# Editing a minibinder against UPF0102 protein DK306_001561

The site on UPF0102 protein DK306_001561, from a Chloroflexota bacterium, posed a mixed chemical problem. A helix rich in alanine and leucine offered a nonpolar surface, while acidic side chains and exposed loop backbone lay around it. A 63-residue helical minibinder had to accommodate both. All structures and binding effects described here were computed, and none is an experimental measurement.

Target sequence: MSDPRQGLGRAGETVAAQYLQDAGYTVLERNRRSEGGEIDIVARDTSGAIVFVEVRTRRGPGGAVSALESVDAAKQERLLSGAAAYLADHVDPSGADLPARIDVIAVATNRRGGLAVARHVRNAVEA

Starting binder: MTEAEREIVERVRGTDAARIILRVTRTRRGREEIVRRLIARGRRSEEARPAVEAHLYLIREAL

Each step was made on the best design so far and compared with it. Edits always refer to binder residues.

## 1. R36L

R36L sent computed binding sharply down. In the binder's third helix, R36 had formed a salt bridge with target E35, and the variant had no reliable placement on the target. Leucine cannot pair with a carboxylate, which suggested that the charge mattered.

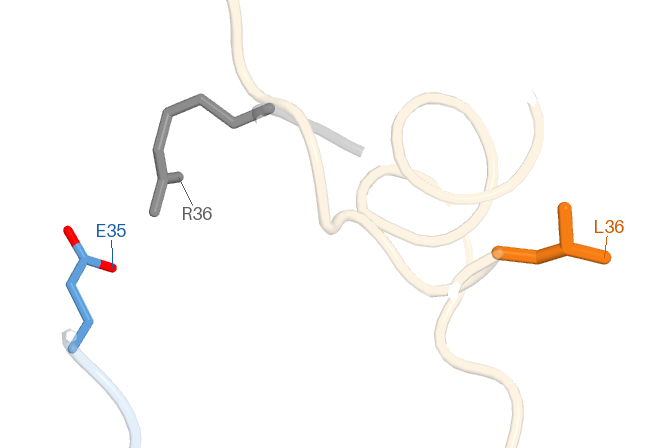
R36L near target E35, overlaid on the earlier pose, with the old side chain gray, the new one orange and target residues blue. These views use one predicted model apiece and draw its polar contacts as dashes; the text counts only contacts that most of the models share.

## 2. R23I

R23I was predicted to impair binding. R23, in the second helix, had paired with target E77 and rested against L80 and A127. Isoleucine kept nonpolar character but gave up reach and charge, either of which might explain why the docking became uncertain.

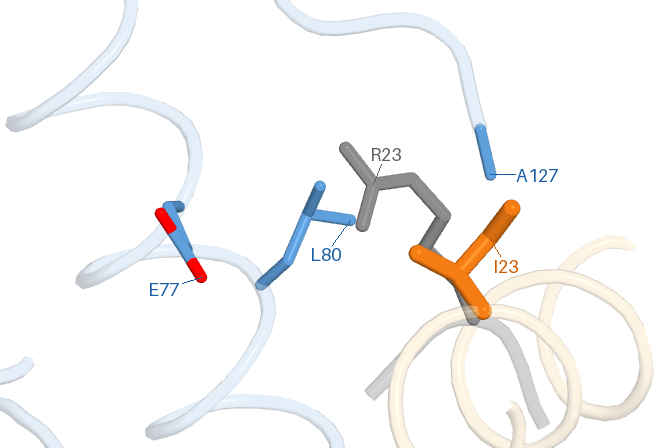
R23I with target E77, L80 and A127.

## 3. A17F and I34W

With A17F and I34W together, computed binding fell steeply. A17, in the second helix, had touched target L87, and I34, in the third, had covered A84 and A88. No dependable complex emerged. Aromatic rings may have crowded these close contacts, though neither edit could be blamed individually.

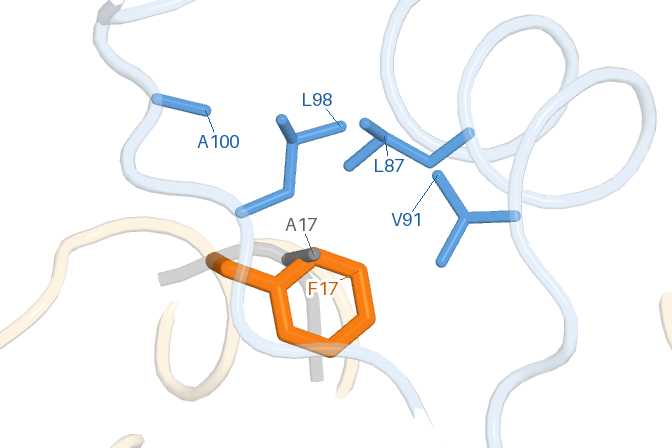
A17F with target L87, V91, L98 and A100.

## 4. V24F and R41F

The pair V24F and R41F was predicted to impair binding severely. V24, in the second helix, had sat against target L80, S81 and A84. R41, in the third, had hydrogen-bonded to the backbone of target A88 and V91. Added bulk at 24 or lost hydrogen-bond donors at 41 could have caused the unsettled pose.

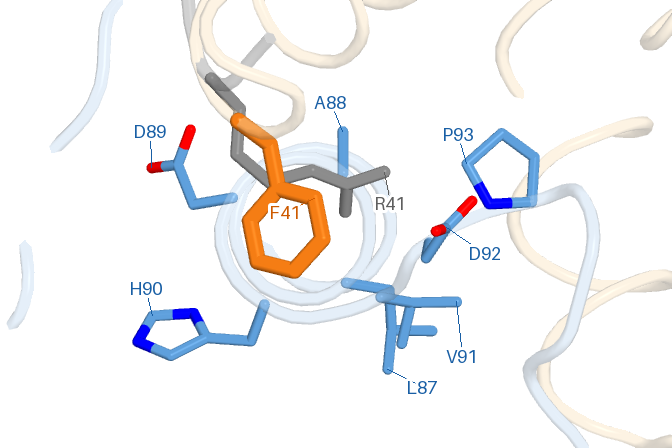
R41F beside target residues L87 through P93.

## 5. R11L and R37L

Computed binding went down with R11L and R37L. R11, in the first helix, had only grazed target S94 and G95. R37, in the third, had lain along A85 and A88 and formed a salt bridge with D89. Losing that bridge seemed the likelier cause, but the edits were not separated and the pose was uncertain.

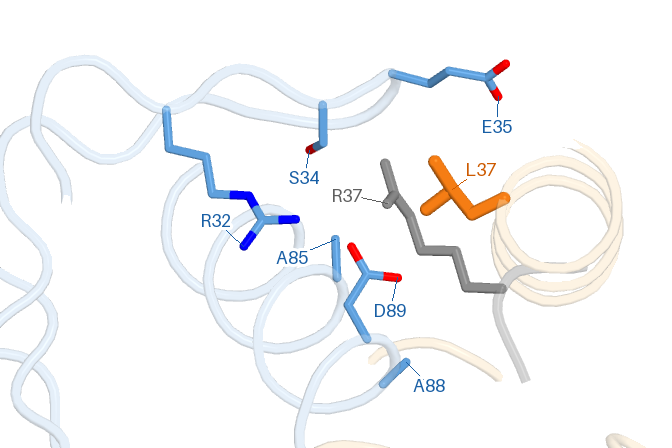
R37L overlaid on the earlier pose, near target R32, A85, A88 and D89.

## 6. A17T

A17T lowered computed binding. The model could not place the variant with confidence, whereas alanine had nestled against target L87. Threonine adds a branch and a hydroxyl, and together with the phenylalanine variant it suggested that there was little spare room here.

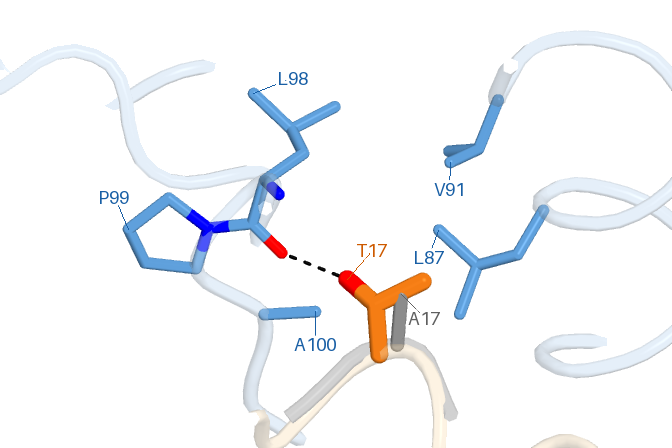
A17T with target L87, V91, L98, P99 and A100.

## 7. R11V and I20Q

Combining R11V with I20Q brought a large drop in computed binding. R11 had been peripheral, but I20, in the second helix, had filled a patch formed by target A83, A84, L87 and A100. Burying a polar amide there was probably costly, although the paired edits and the lack of a credible pose left this unproven.

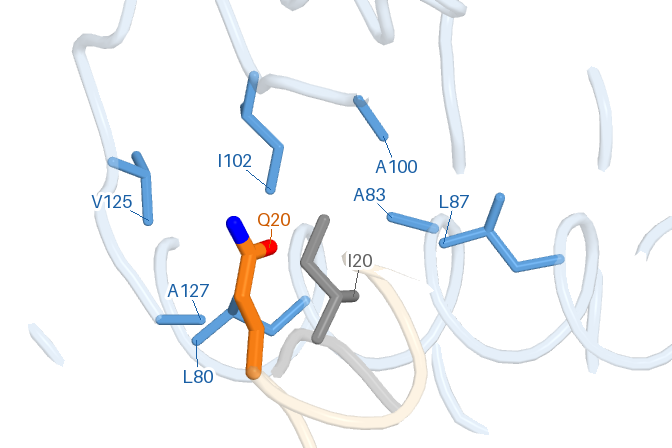
I20Q overlaid on the earlier pose, near target A83, L87 and A100.

## 8. R41E

R41E was predicted to weaken binding, and no convincing complex was found. Arginine had donated hydrogen bonds to the backbone of target A88 and V91 while leaning on D89. Glutamate, like phenylalanine, cannot supply those bonds, and its charge might also have repelled D89.

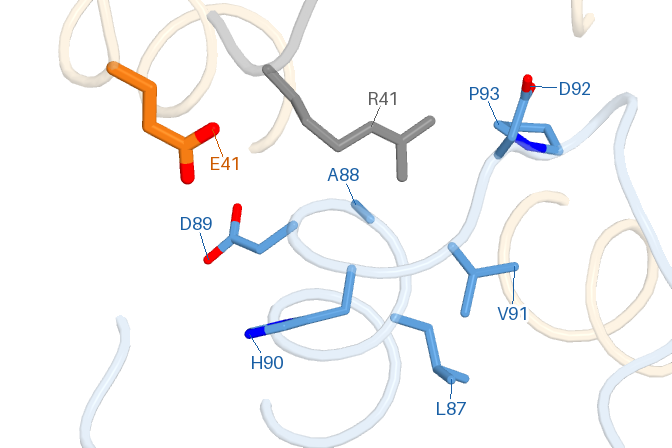
R41E overlaid on the earlier pose, beside target residues L87 through P93.

## 9. R23N

Computed binding dropped sharply with R23N, leaving the pose unresolved. Asparagine is short and neutral, poorly suited to replacing arginine's contacts with target E77, L80 and A127. Its larger setback compared with isoleucine hinted that nonpolar contact was part of arginine's contribution.

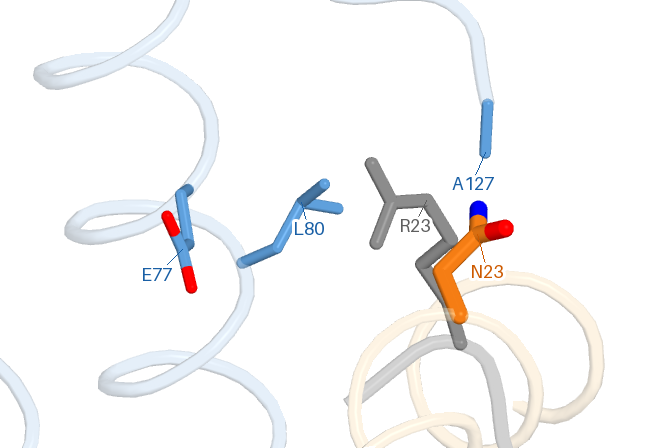
R23N with target E77, L80 and A127.

## 10. I8V and E47A

I8V and E47A together raised computed binding, and both were carried forward. I8, in the first helix, had brushed target S94, while valine made no lasting contact. Position 47, in the fourth helix, had no persistent target contact before or after.

Elsewhere, binder A17 gained a backbone-to-backbone hydrogen bond with target L98. Binder D16 lost its bond to the target A100 backbone, and binder R37 and R41 lost packing against D89 and V91, respectively. These mixed shifts did not explain the gain, and neither edit could be credited alone.

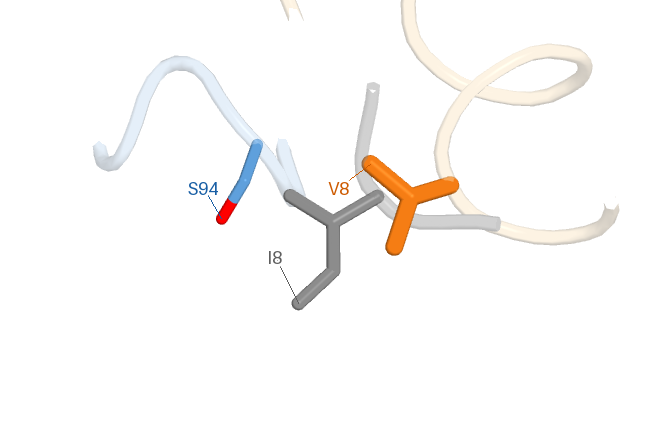
I8V with target S94.

## 11. I20L

I20L was predicted to impair binding. Leucine kept target L87 and A100 and reached A127, but let go of A83 and A84. Binder D16 regained its bond to A100, while binder A17 lost its bond to L98 and I34 slipped off A88. Since both side chains are nonpolar and equal in size, isoleucine's shape apparently suited the target helix better.

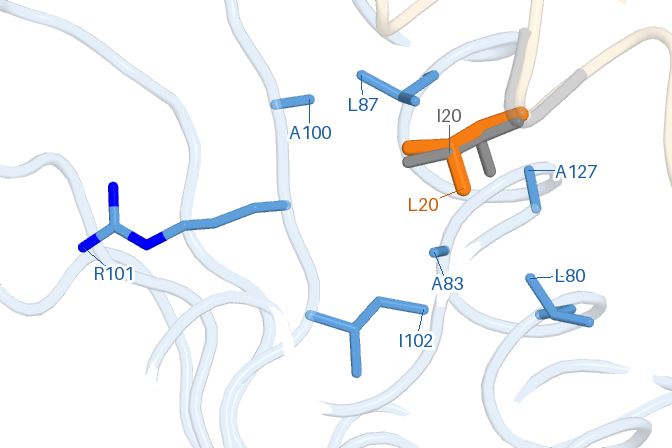
I20L with target L80, A83, L87, A100 and A127.

## 12. V24E

With V24E, computed binding fell a long way and the placement became unreliable. Valine had covered target L80 and A84. A longer, charged side chain probably fitted this nonpolar surface poorly and would have been costly to strip of water.

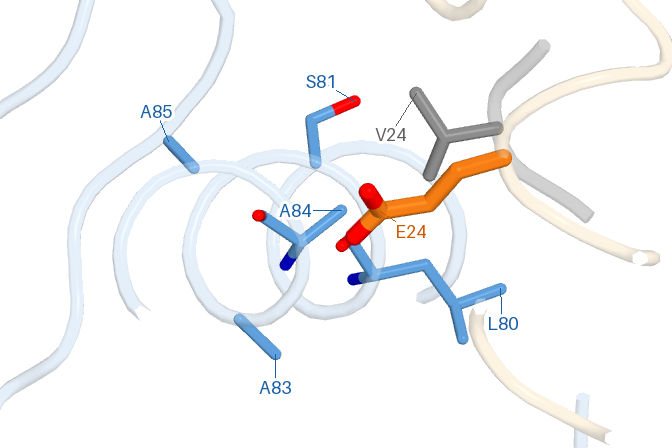
V24E overlaid on the earlier pose, near target L80, S81 and A84.

## 13. R11E

R11E was predicted to improve binding greatly and joined I8V and E47A in the best design so far. Both arginine and glutamate merely skimmed target A96, so direct contact did not explain the gain.

Binder D16 recovered its hydrogen bond to the target A100 backbone, E33 bonded to the G36 backbone, and V24 touched S81. Meanwhile, the binder's A17 lost its bond to target L98, I20 left A100 and I34 left A88. The charge reversal may have acted indirectly, through the arginine-rich binder's own fold or seating.

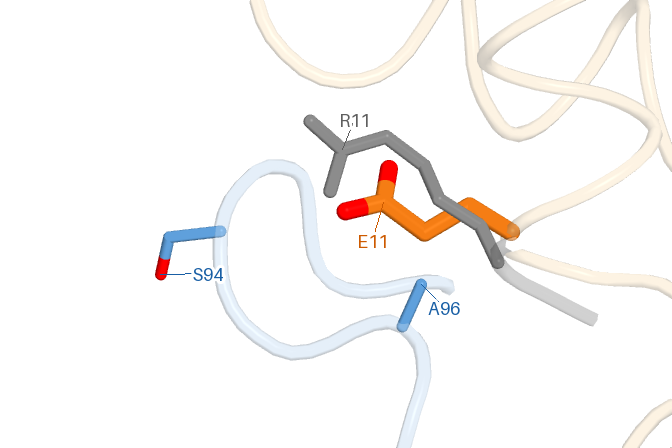
R11E with target S94 and A96.

## 14. T15S

T15S cut computed binding sharply. In the loop between the first two helices, threonine had rested on target D97, whereas serine only grazed A96. Binder I20, I21 and I34 picked up contacts, but I34 left target A85, R44 lost its bond to the D89 backbone and V52 left V91. Threonine's methyl group may have helped set the binder's overall position.

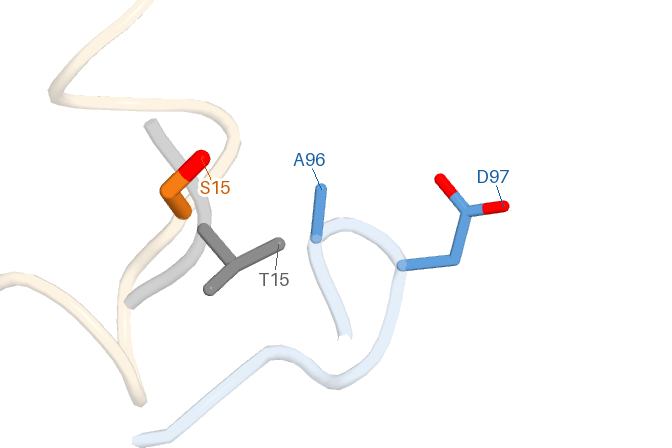
T15S with target A96 and D97.

## 15. D16R and L38A

D16R with L38A was predicted to impair binding heavily, and gave no trustworthy pose. D16, early in the second helix, had touched target P99 and hydrogen-bonded to the A100 backbone. L38, in the third helix, had covered A88. Arginine cannot accept hydrogen bonds as aspartate does, and alanine offers less nonpolar surface, so either edit could have been responsible.

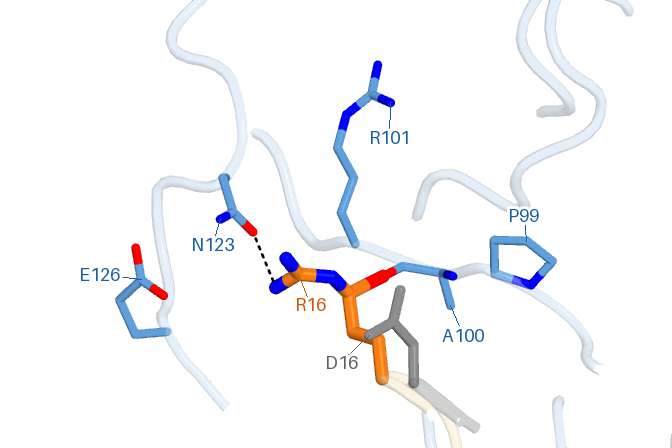
D16R with target P99, A100, R101, N123 and E126.

## 16. R19Q and V24I

Computed binding went far down with R19Q and V24I, both in the second helix. R19 had only lightly touched target A100 and A127, while V24 had fitted against L80, S81 and A84. The variant's position was uncertain. Even one extra carbon at 24 may have been too much, though R19Q could also have contributed.

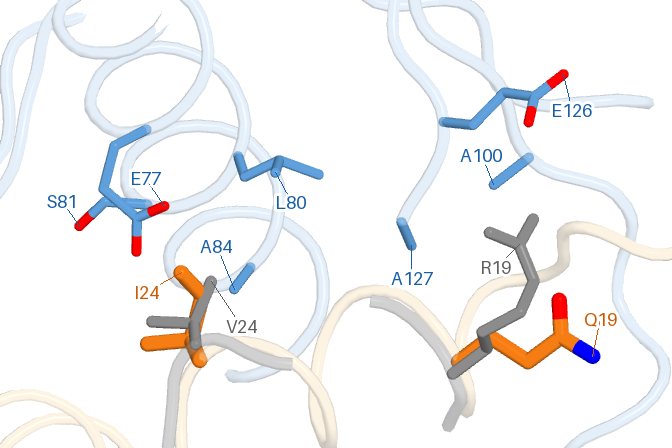
V24I and R19Q with target E77, L80, S81, A84, A100 and A127.

## 17. R37E

R37E produced a large loss in computed binding. Arginine had packed against target A85 and paired with D89, despite lying near the positive R32. Glutamate lost those contacts and put a negative charge beside D89. Binder R44 formed a salt bridge with D89 instead, apparently without compensating, and R41 lost its packing on V91.

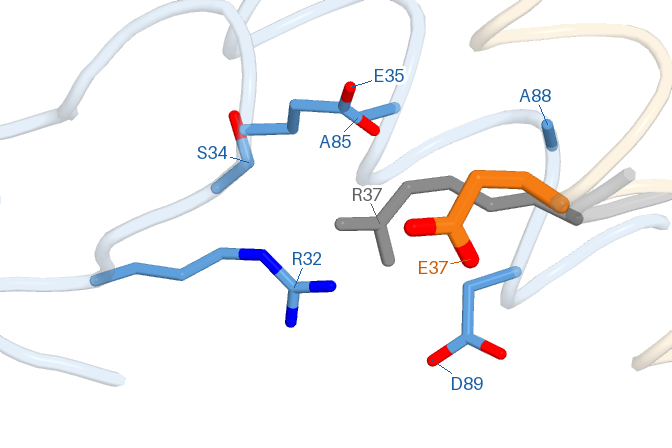
R37E with target R32, A85, A88 and D89.

## What the predictions favored

The best design overall carried I8V, R11E and E47A. Its predicted binding was far better than that of the start, and its interface was modelled with confidence.

Final binder: MTEAEREVVEEVRGTDAARIILRVTRTRRGREEIVRRLIARGRRSEAARPAVEAHLYLIREAL

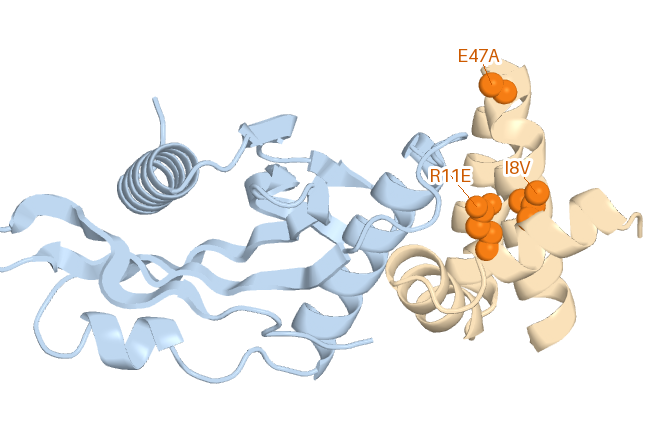
The final complex, with the target pale blue, the binder pale orange and side chains that differ from the start as orange spheres.

The predictions favored compact nonpolar side chains against the target helix from L80 to A88: alanine at binder position 17, isoleucine at 20 and valine at 24. Binder I21, I34 and L38 completed this surface, though none was tested alone.

Around it, they favored arginine at binder position 36 for target E35, at 37 for D89 and at 41 for the backbone near V91. Arginine was also preferred at 23, which lay against L80 and A127, although its E77 salt bridge was absent from the final model. Along the target loop, binder T15 covered D97 and D16 bonded to the A100 backbone. Binder A47, A48, V52 and H55 met target P93 or V91 in the final complex. Glutamate was favored at peripheral position 11, for reasons the contacts left open.

The predictions argued against added bulk or polarity in the nonpolar center, against trimming T15 to serine, and against replacing the arginines that faced the acidic rim, including with acids near target D89.